# Fitting a nanobody to a helical patch of grease and charge

How does a binder cover hydrophobic side chains without stranding the charges beside them? Burying nonpolar surface is favorable, but a charged group taken out of water needs a new partner. This largely helical site on a crAss001_48 related protein from *Paraburkholderia phosphatilytica* presents both kinds of chemistry side by side.

Target sequence: MMSDYQARVIEEFEELSDRLVKLQAFITSSPVHAALPDDERTRLAAQCAAMTTYAYVLLERIKAFGGLAA

Starting nanobody: QVQLQESGGGLEQAGDSLRLSCAASGLTSRNFAIGWFRQAPGKEREFVAYIRWSDGITYYTNSVKGRFTISRDNAKNTVYLQMNSLKPEDTAVYYCARGAAALNAADENTQIYWGQGTQVTVSS

Here is the predicted structure of the unmutated complex.
Amino acid sequence: MMSDYQARVIEEFEELSDRLVKLQAFITSSPVHAALPDDERTRLAAQCAAMTTYAYVLLERIKAFGGLAA
Amino acid sequence: QVQLQESGGGLEQAGDSLRLSCAASGLTSRNFAIGWFRQAPGKEREFVAYIRWSDGITYYTNSVKGRFTISRDNAKNTVYLQMNSLKPEDTAVYYCARGAAALNAADENTQIYWGQGTQVTVSS
């Protein structure tokens, strides 16, 4: 049985993960990204790294709930 | 809630083939990867293969490349692992797992949904 708090953390992880996939695709594949100034591309890479770190933190919190791996 | 159910394990002779199935239910996002991990007796669980659901991109650990094929059936929400040219070192419990496509799906620590496992035994 999962609490409302735990459900919100899982939802946040899933939403963050979806946004992160879109950012990765933009960085990797978009001609708009390829045409950006160097410093903006650097900031987008930094944003991707920060979101990835946050996703891993949320993942560790979810694993600590003890119910999802079963 | 996501649930994963493996099937298709069994006892095989070296050189034979076997197909594992992972039936997934409760999938609400399109941005996930489903994969297989295996754990031999006395060893750490290791990555075998994954498939990204949205575009079908696959990745395999080196020891199974050319022998195993991961595939999906969108209508059945099922992932298959076709295991050809089996070797005794393929003996393990095989686990299906679901992770976010944005994270390293080959890393067991990024998976939050796991099946219960199916035994594959390959005799020489």

Numbering runs sequentially along each chain, without an antibody scheme. Each step modifies the baseline, the best design so far, and is compared with it. All structures and binding effects here are computed and would need checking by experiment.

## 1. R98→E

R98, in the binder's CDR3 loop, forms a salt bridge with target E14. Reversing its charge is predicted to weaken binding, so arginine stays. The variant cannot be placed reliably, but swapping an attraction for two facing acids is a likely cause.

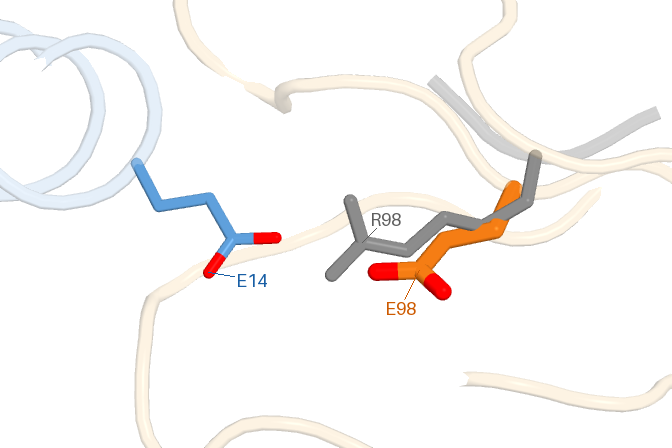
R98→E beside target E14, with the old side chain gray, the new one orange and the target blue. The close-ups each come from a single predicted structure, whose polar contacts are dashed; the text follows the consensus of the predictions, so the two can differ.

## 2. I112→L

CDR3's I112 rests against target I62. Its isomer leucine is predicted to leave binding about the same and is not kept. L112 reaches target F13, L59 and I62, but binder S29 loses its hydrogen bond to target D18, and binder T110 leaves target L59. The gains and losses may cancel.

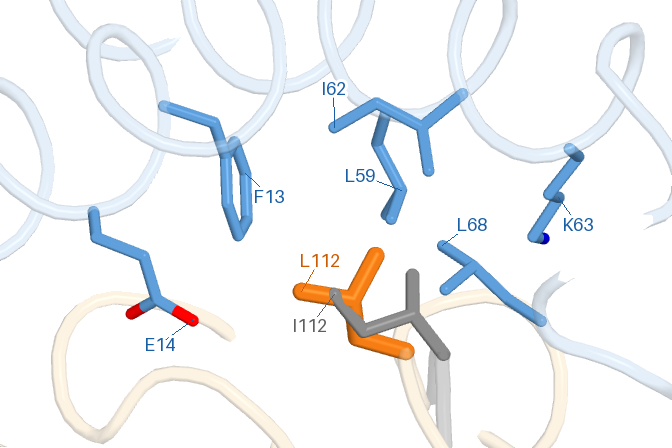
I112→L among target F13, L59, I62 and their neighbors.

## 3. N31→Y

In CDR1, N31 hydrogen-bonds to target D18 and lies against D18 and V21. Tyrosine makes little difference to predicted binding, and the baseline stands. Y31 retains that packing, adds target K22 and bonds to D18 through a backbone hydrogen bond, while binder I112 and Y113 meet target L68. More contact need not mean a better design.

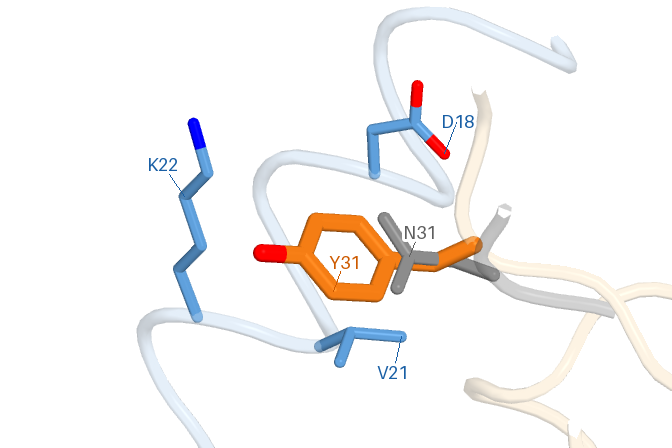
N31→Y near target D18, V21 and K22.

## 4. A102→G

CDR3's A102 nestles against target L20 and V21, with a backbone hydrogen bond to Q24. Removing its methyl group leaves predicted binding essentially unchanged, so alanine remains.

G102 gives up the packing but has backbone hydrogen bonds to target S17 and Q24. Binder R30 gains a salt bridge to target E11 and contact with E14 and D18, while binder S29 and N31 each lose an interaction with D18. This looks like an even trade.

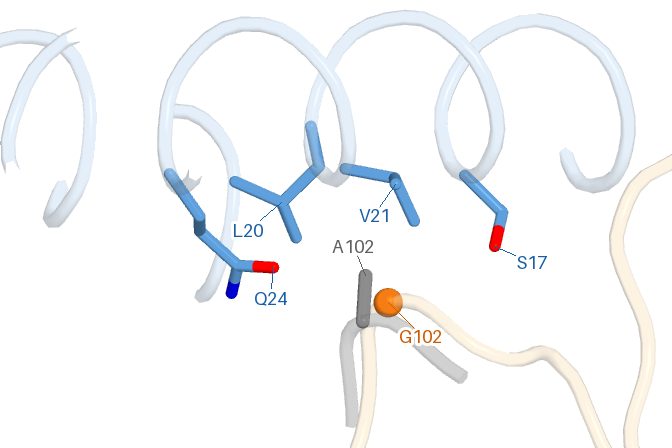
A102→G with target S17, L20, V21 and Q24.

## 5. N31→R, A101→Y and L103→F

N31 contacts target D18 and V21. In CDR3, A101 grazes target V21, and L103 sits on target F13 and Y56. Together, these substitutions are predicted to diminish binding and are dropped. The larger side chains may crowd the interface, but without a dependable model of the complex, that is a guess.

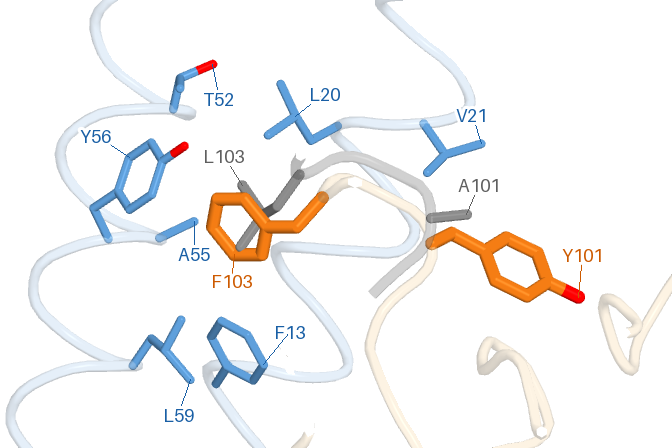
L103→F and A101→Y with target residues including F13, V21 and Y56.

## 6. N31→Y, A100→Y and I112→L

In the baseline, N31 meets target D18 and V21, CDR3's A100 touches target F13, and I112 leans on target I62. The combination is predicted to strengthen binding and becomes the new baseline.

Y31 covers target D18, V21 and K22, and L112 spans target F13, L59, I62 and K63. Y100 lies against target F13 and E14 and hydrogen-bonds to E14, matching a mixed surface with a ring and a hydroxyl. It is a plausible contributor, since the other substitutions are neutral alone, but the gain may depend on their combination.

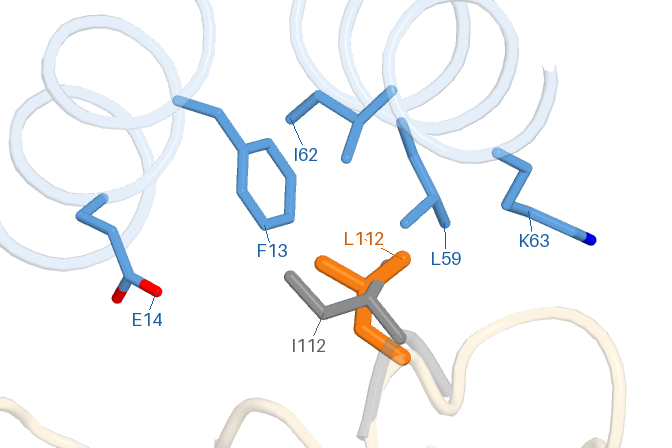
I112→L beside target F13, E14, L59, I62 and K63.

## 7. A101→P

A101 only brushes target V21 and Q24. Proline here is predicted to boost binding greatly and is carried forward. Its contacts are just as faint, so they do not explain the gain. Because proline restricts backbone rotation, it may hold CDR3 in a shape that suits the target.

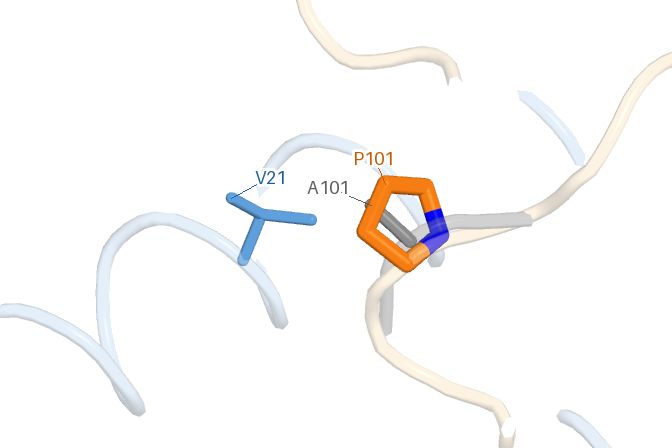
A101→P next to target V21.

## 8. Y113→S

At the end of CDR3, Y113 makes glancing contact with target I10 and E14. Serine is predicted to weaken binding sharply, so tyrosine stays. S113 has no lasting contact with the target; binder S29 loses its bond to target D18, and binder R30 settles against target E14. The ring may support the loop itself, as its light contacts hardly account for such a loss.

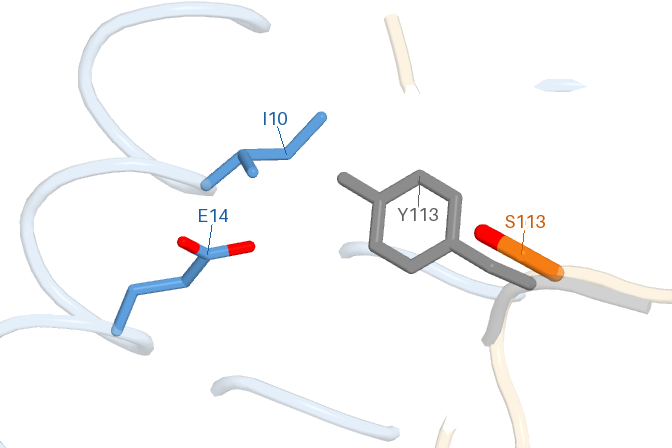
Y113→S with target I10 and E14.

## 9. P101→I, N104→T and L112→I

Within CDR3, P101 skims target V21 and Q24, N104 grazes target Y56, and L112 presses on target F13, L59 and I62. This set is predicted to diminish binding greatly and is discarded. I101 now packs against target V21, while the other positions keep their partners. Losing proline's rigidity could be responsible, though this step does not isolate it.

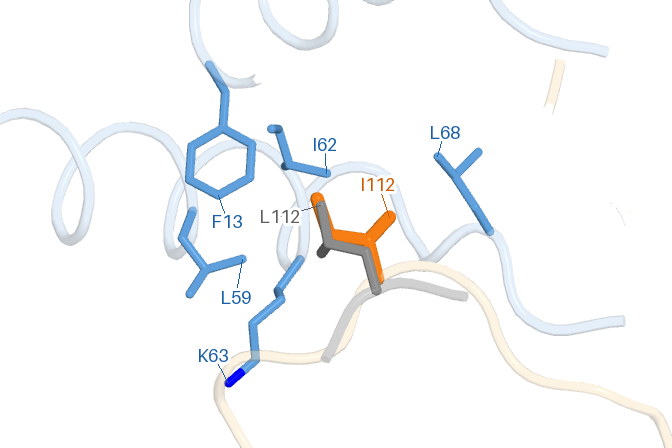
L112→I among target F13, L59, I62, K63 and L68.

## 10. Y31→R, L112→V and Y113→H

Y31 lies across target D18, V21 and K22; L112 contacts target F13, L59 and I62; and Y113 brushes target I10 and E14. Replacing all three is predicted to weaken binding severely, leaving the baseline in place. No trustworthy binding arrangement emerges, so lost nonpolar surface is only a possible explanation.

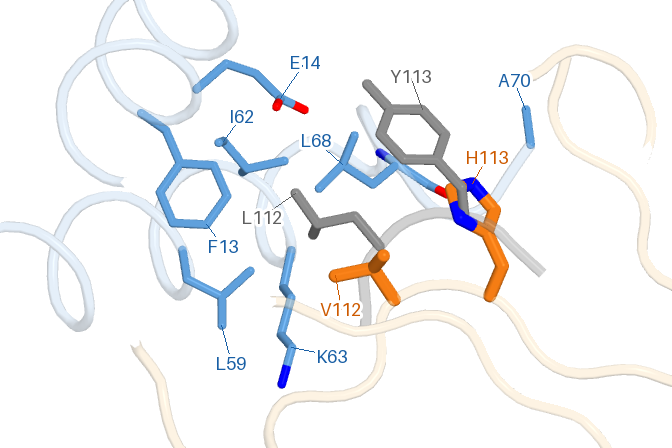
L112→V and Y113→H with target residues including F13, E14, I62 and L68.

## 11. Y100→W

Y100 rests on target F13 and E14 and hydrogen-bonds to the latter. Tryptophan is predicted to diminish binding and is not adopted. It extends the packing to target S17 but loses the hydrogen bond, and binder R98 loses its salt bridge too. Binder Y113 gains a hydrogen bond to target E14, apparently too little compensation for that acid.

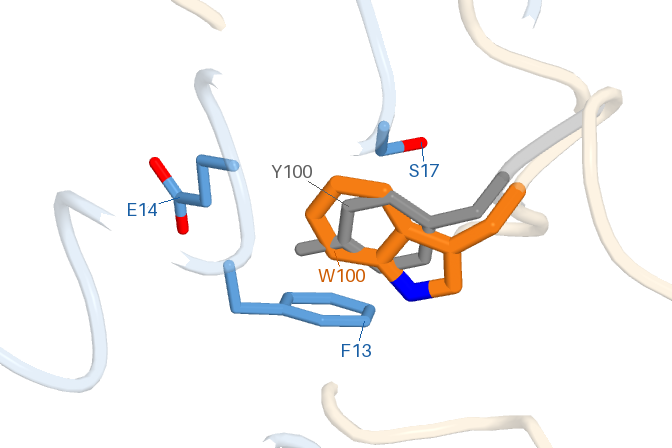
Y100→W against target F13, E14 and S17.

## 12. L103→W, L112→W and Y113→K

L103 touches target F13 and Y56, L112 touches target F13, L59 and I62, and Y113 just reaches target I10 and E14. The trio is predicted to weaken binding greatly, and none is kept. The modelled complex is too uncertain to interpret, although both tryptophan crowding and the loss of Y113 are plausible causes.

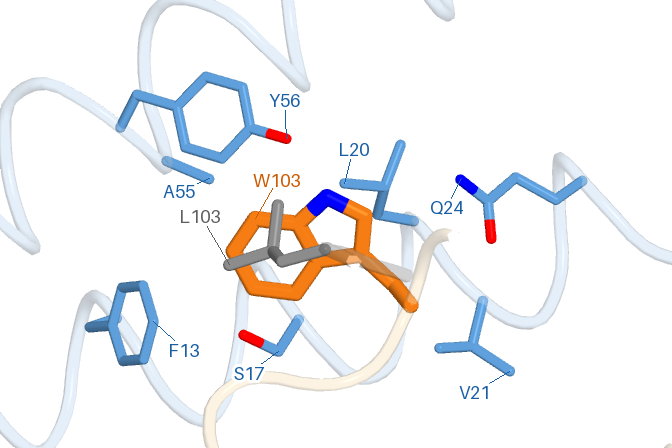
L103→W with target residues including F13, L20 and Y56.

## 13. A105→L

CDR3's A105 makes no consistent contact with the target. Leucine is predicted to strengthen binding and joins the baseline. It finds no regular partner on the target either, so the contacts offer no explanation. An effect on the loop's own packing is possible.

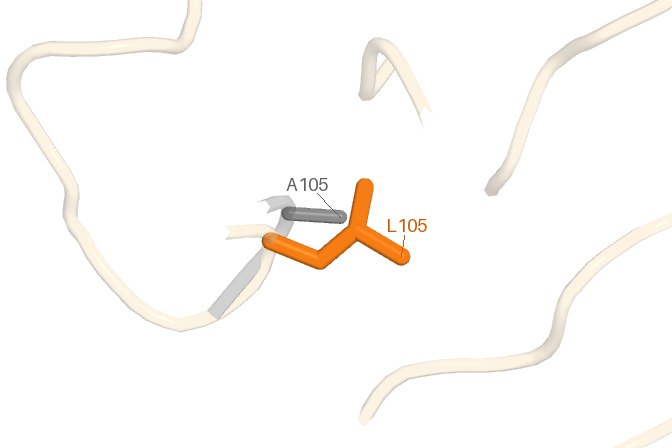
A105→L, with no target residue close enough to draw.

## 14. A102→Y

A102 sits against target L20 and V21 and keeps its backbone hydrogen bond to Q24. Introducing tyrosine is predicted to diminish binding steeply, so alanine is retained.

Y102 contacts target S17, L20, V21 and A55 and hydrogen-bonds to S17, which binder Y100 now touches too. However, the Q24 bond disappears, and binder L103 comes off target F13. The ring probably makes room for itself by displacing the loop.

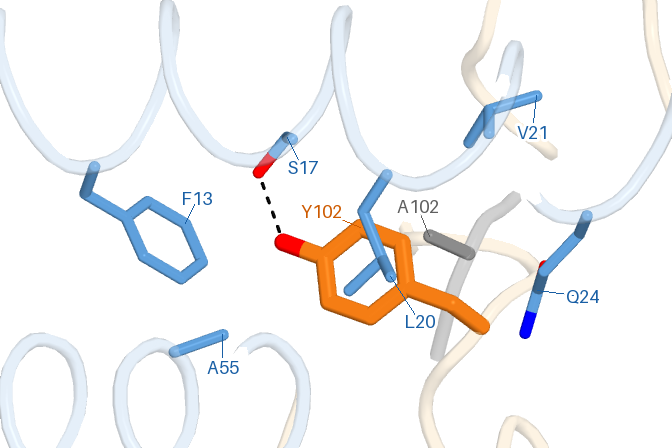
A102→Y among target F13, S17, L20, V21, Q24 and A55.

## 15. Y31→V

Y31 stretches over target D18, V21 and K22. Shortening it to valine is predicted to weaken binding, and tyrosine stays. V31 has a backbone hydrogen bond to target D18 but packs only against V21. Asparagine and tyrosine both also pack against D18, which may be what valine lacks.

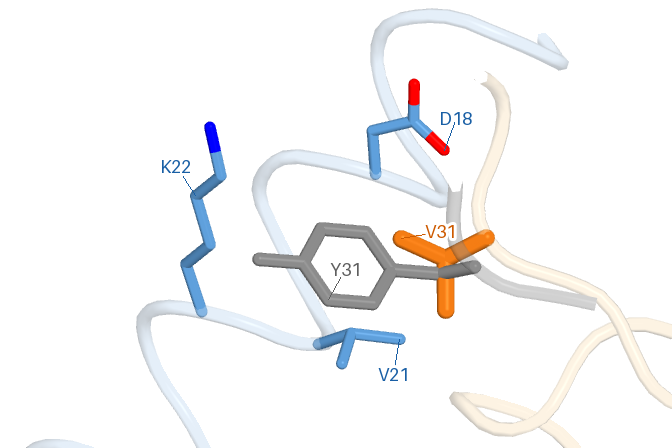
Y31→V beside target D18, V21 and K22.

## 16. T28→I

T28, in CDR1, has no persistent contact with the target. With isoleucine, predicted binding holds about level, and the baseline is unchanged. The new side chain does not engage the target either, which probably explains the indifference.

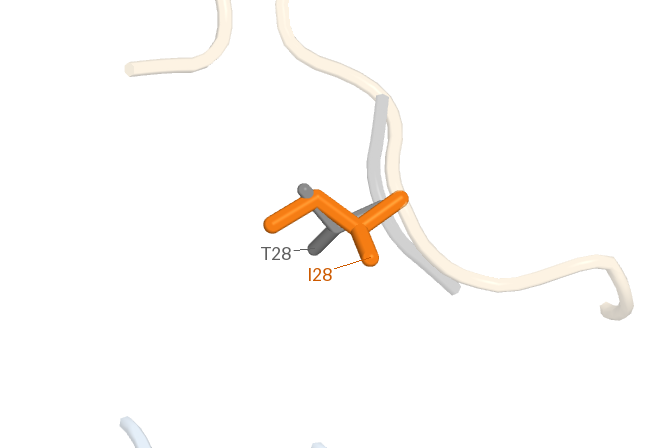
T28→I, with no target residue near enough to show.

## 17. P101→G

P101 lightly touches target V21 and Q24. Glycine is predicted to diminish binding greatly, so proline remains. G101 makes the same faint contacts, and binder Y100 even gains contact with target S17. Since glycine has the most flexible backbone, the result supports the idea that rigidity matters here.

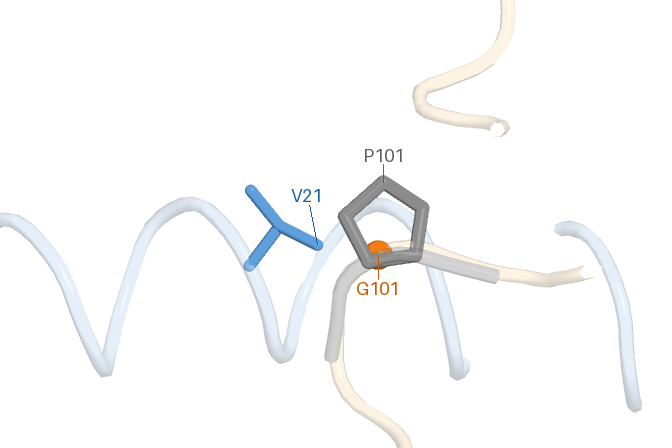
P101→G near target V21.

## What this target wants from a binder

The best design carries N31→Y, A100→Y, A101→P, A105→L and I112→L. Its interface is modelled with confidence, and it is predicted to bind far more strongly than the starting nanobody.

Final sequence: QVQLQESGGGLEQAGDSLRLSCAASGLTSRYFAIGWFRQAPGKEREFVAYIRWSDGITYYTNSVKGRFTISRDNAKNTVYLQMNSLKPEDTAVYYCARGYPALNLADENTQLYWGQGTQVTVSS

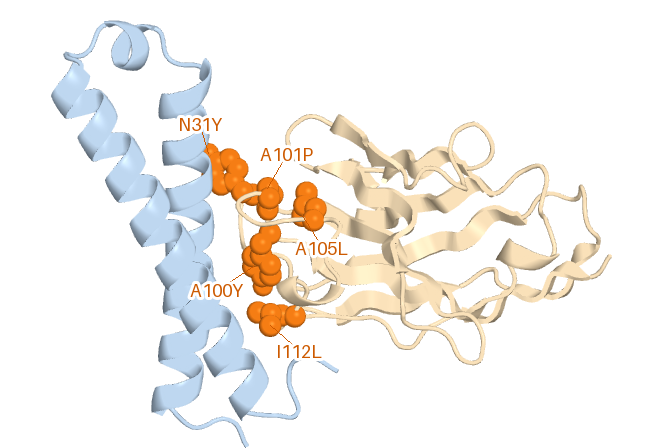
The final complex, with the target pale blue, the binder pale orange and side chains that differ from the start as orange spheres.

The predictions favor a CDR3 that covers the hydrophobic patch with moderately sized side chains: L103 on target F13 and Y56, T110 on target Y56 and L59, and L112 on target F13, L59, I62 and K63. Binder position 102, facing target L20 and V21, does best when small.

They also favor partners for the polar groups. Target E14 takes a salt bridge from binder R98 and a hydrogen bond from binder Y100, while target Q24 and K63 form backbone hydrogen bonds with binder A102 and N109, respectively. At binder position 31, tyrosine or asparagine suits target D18 and V21.

Some preferred binder residues may work through loop shape: P101, L105 and Y113, the last resting on target L68 in the final model. The predictions argue against an acid at binder position 98, tryptophan at 100, glycine at 101, a bulky ring at 102, valine at 31 and serine at 113. Above all, they favor covering the nonpolar surface while keeping the neighboring polar groups paired.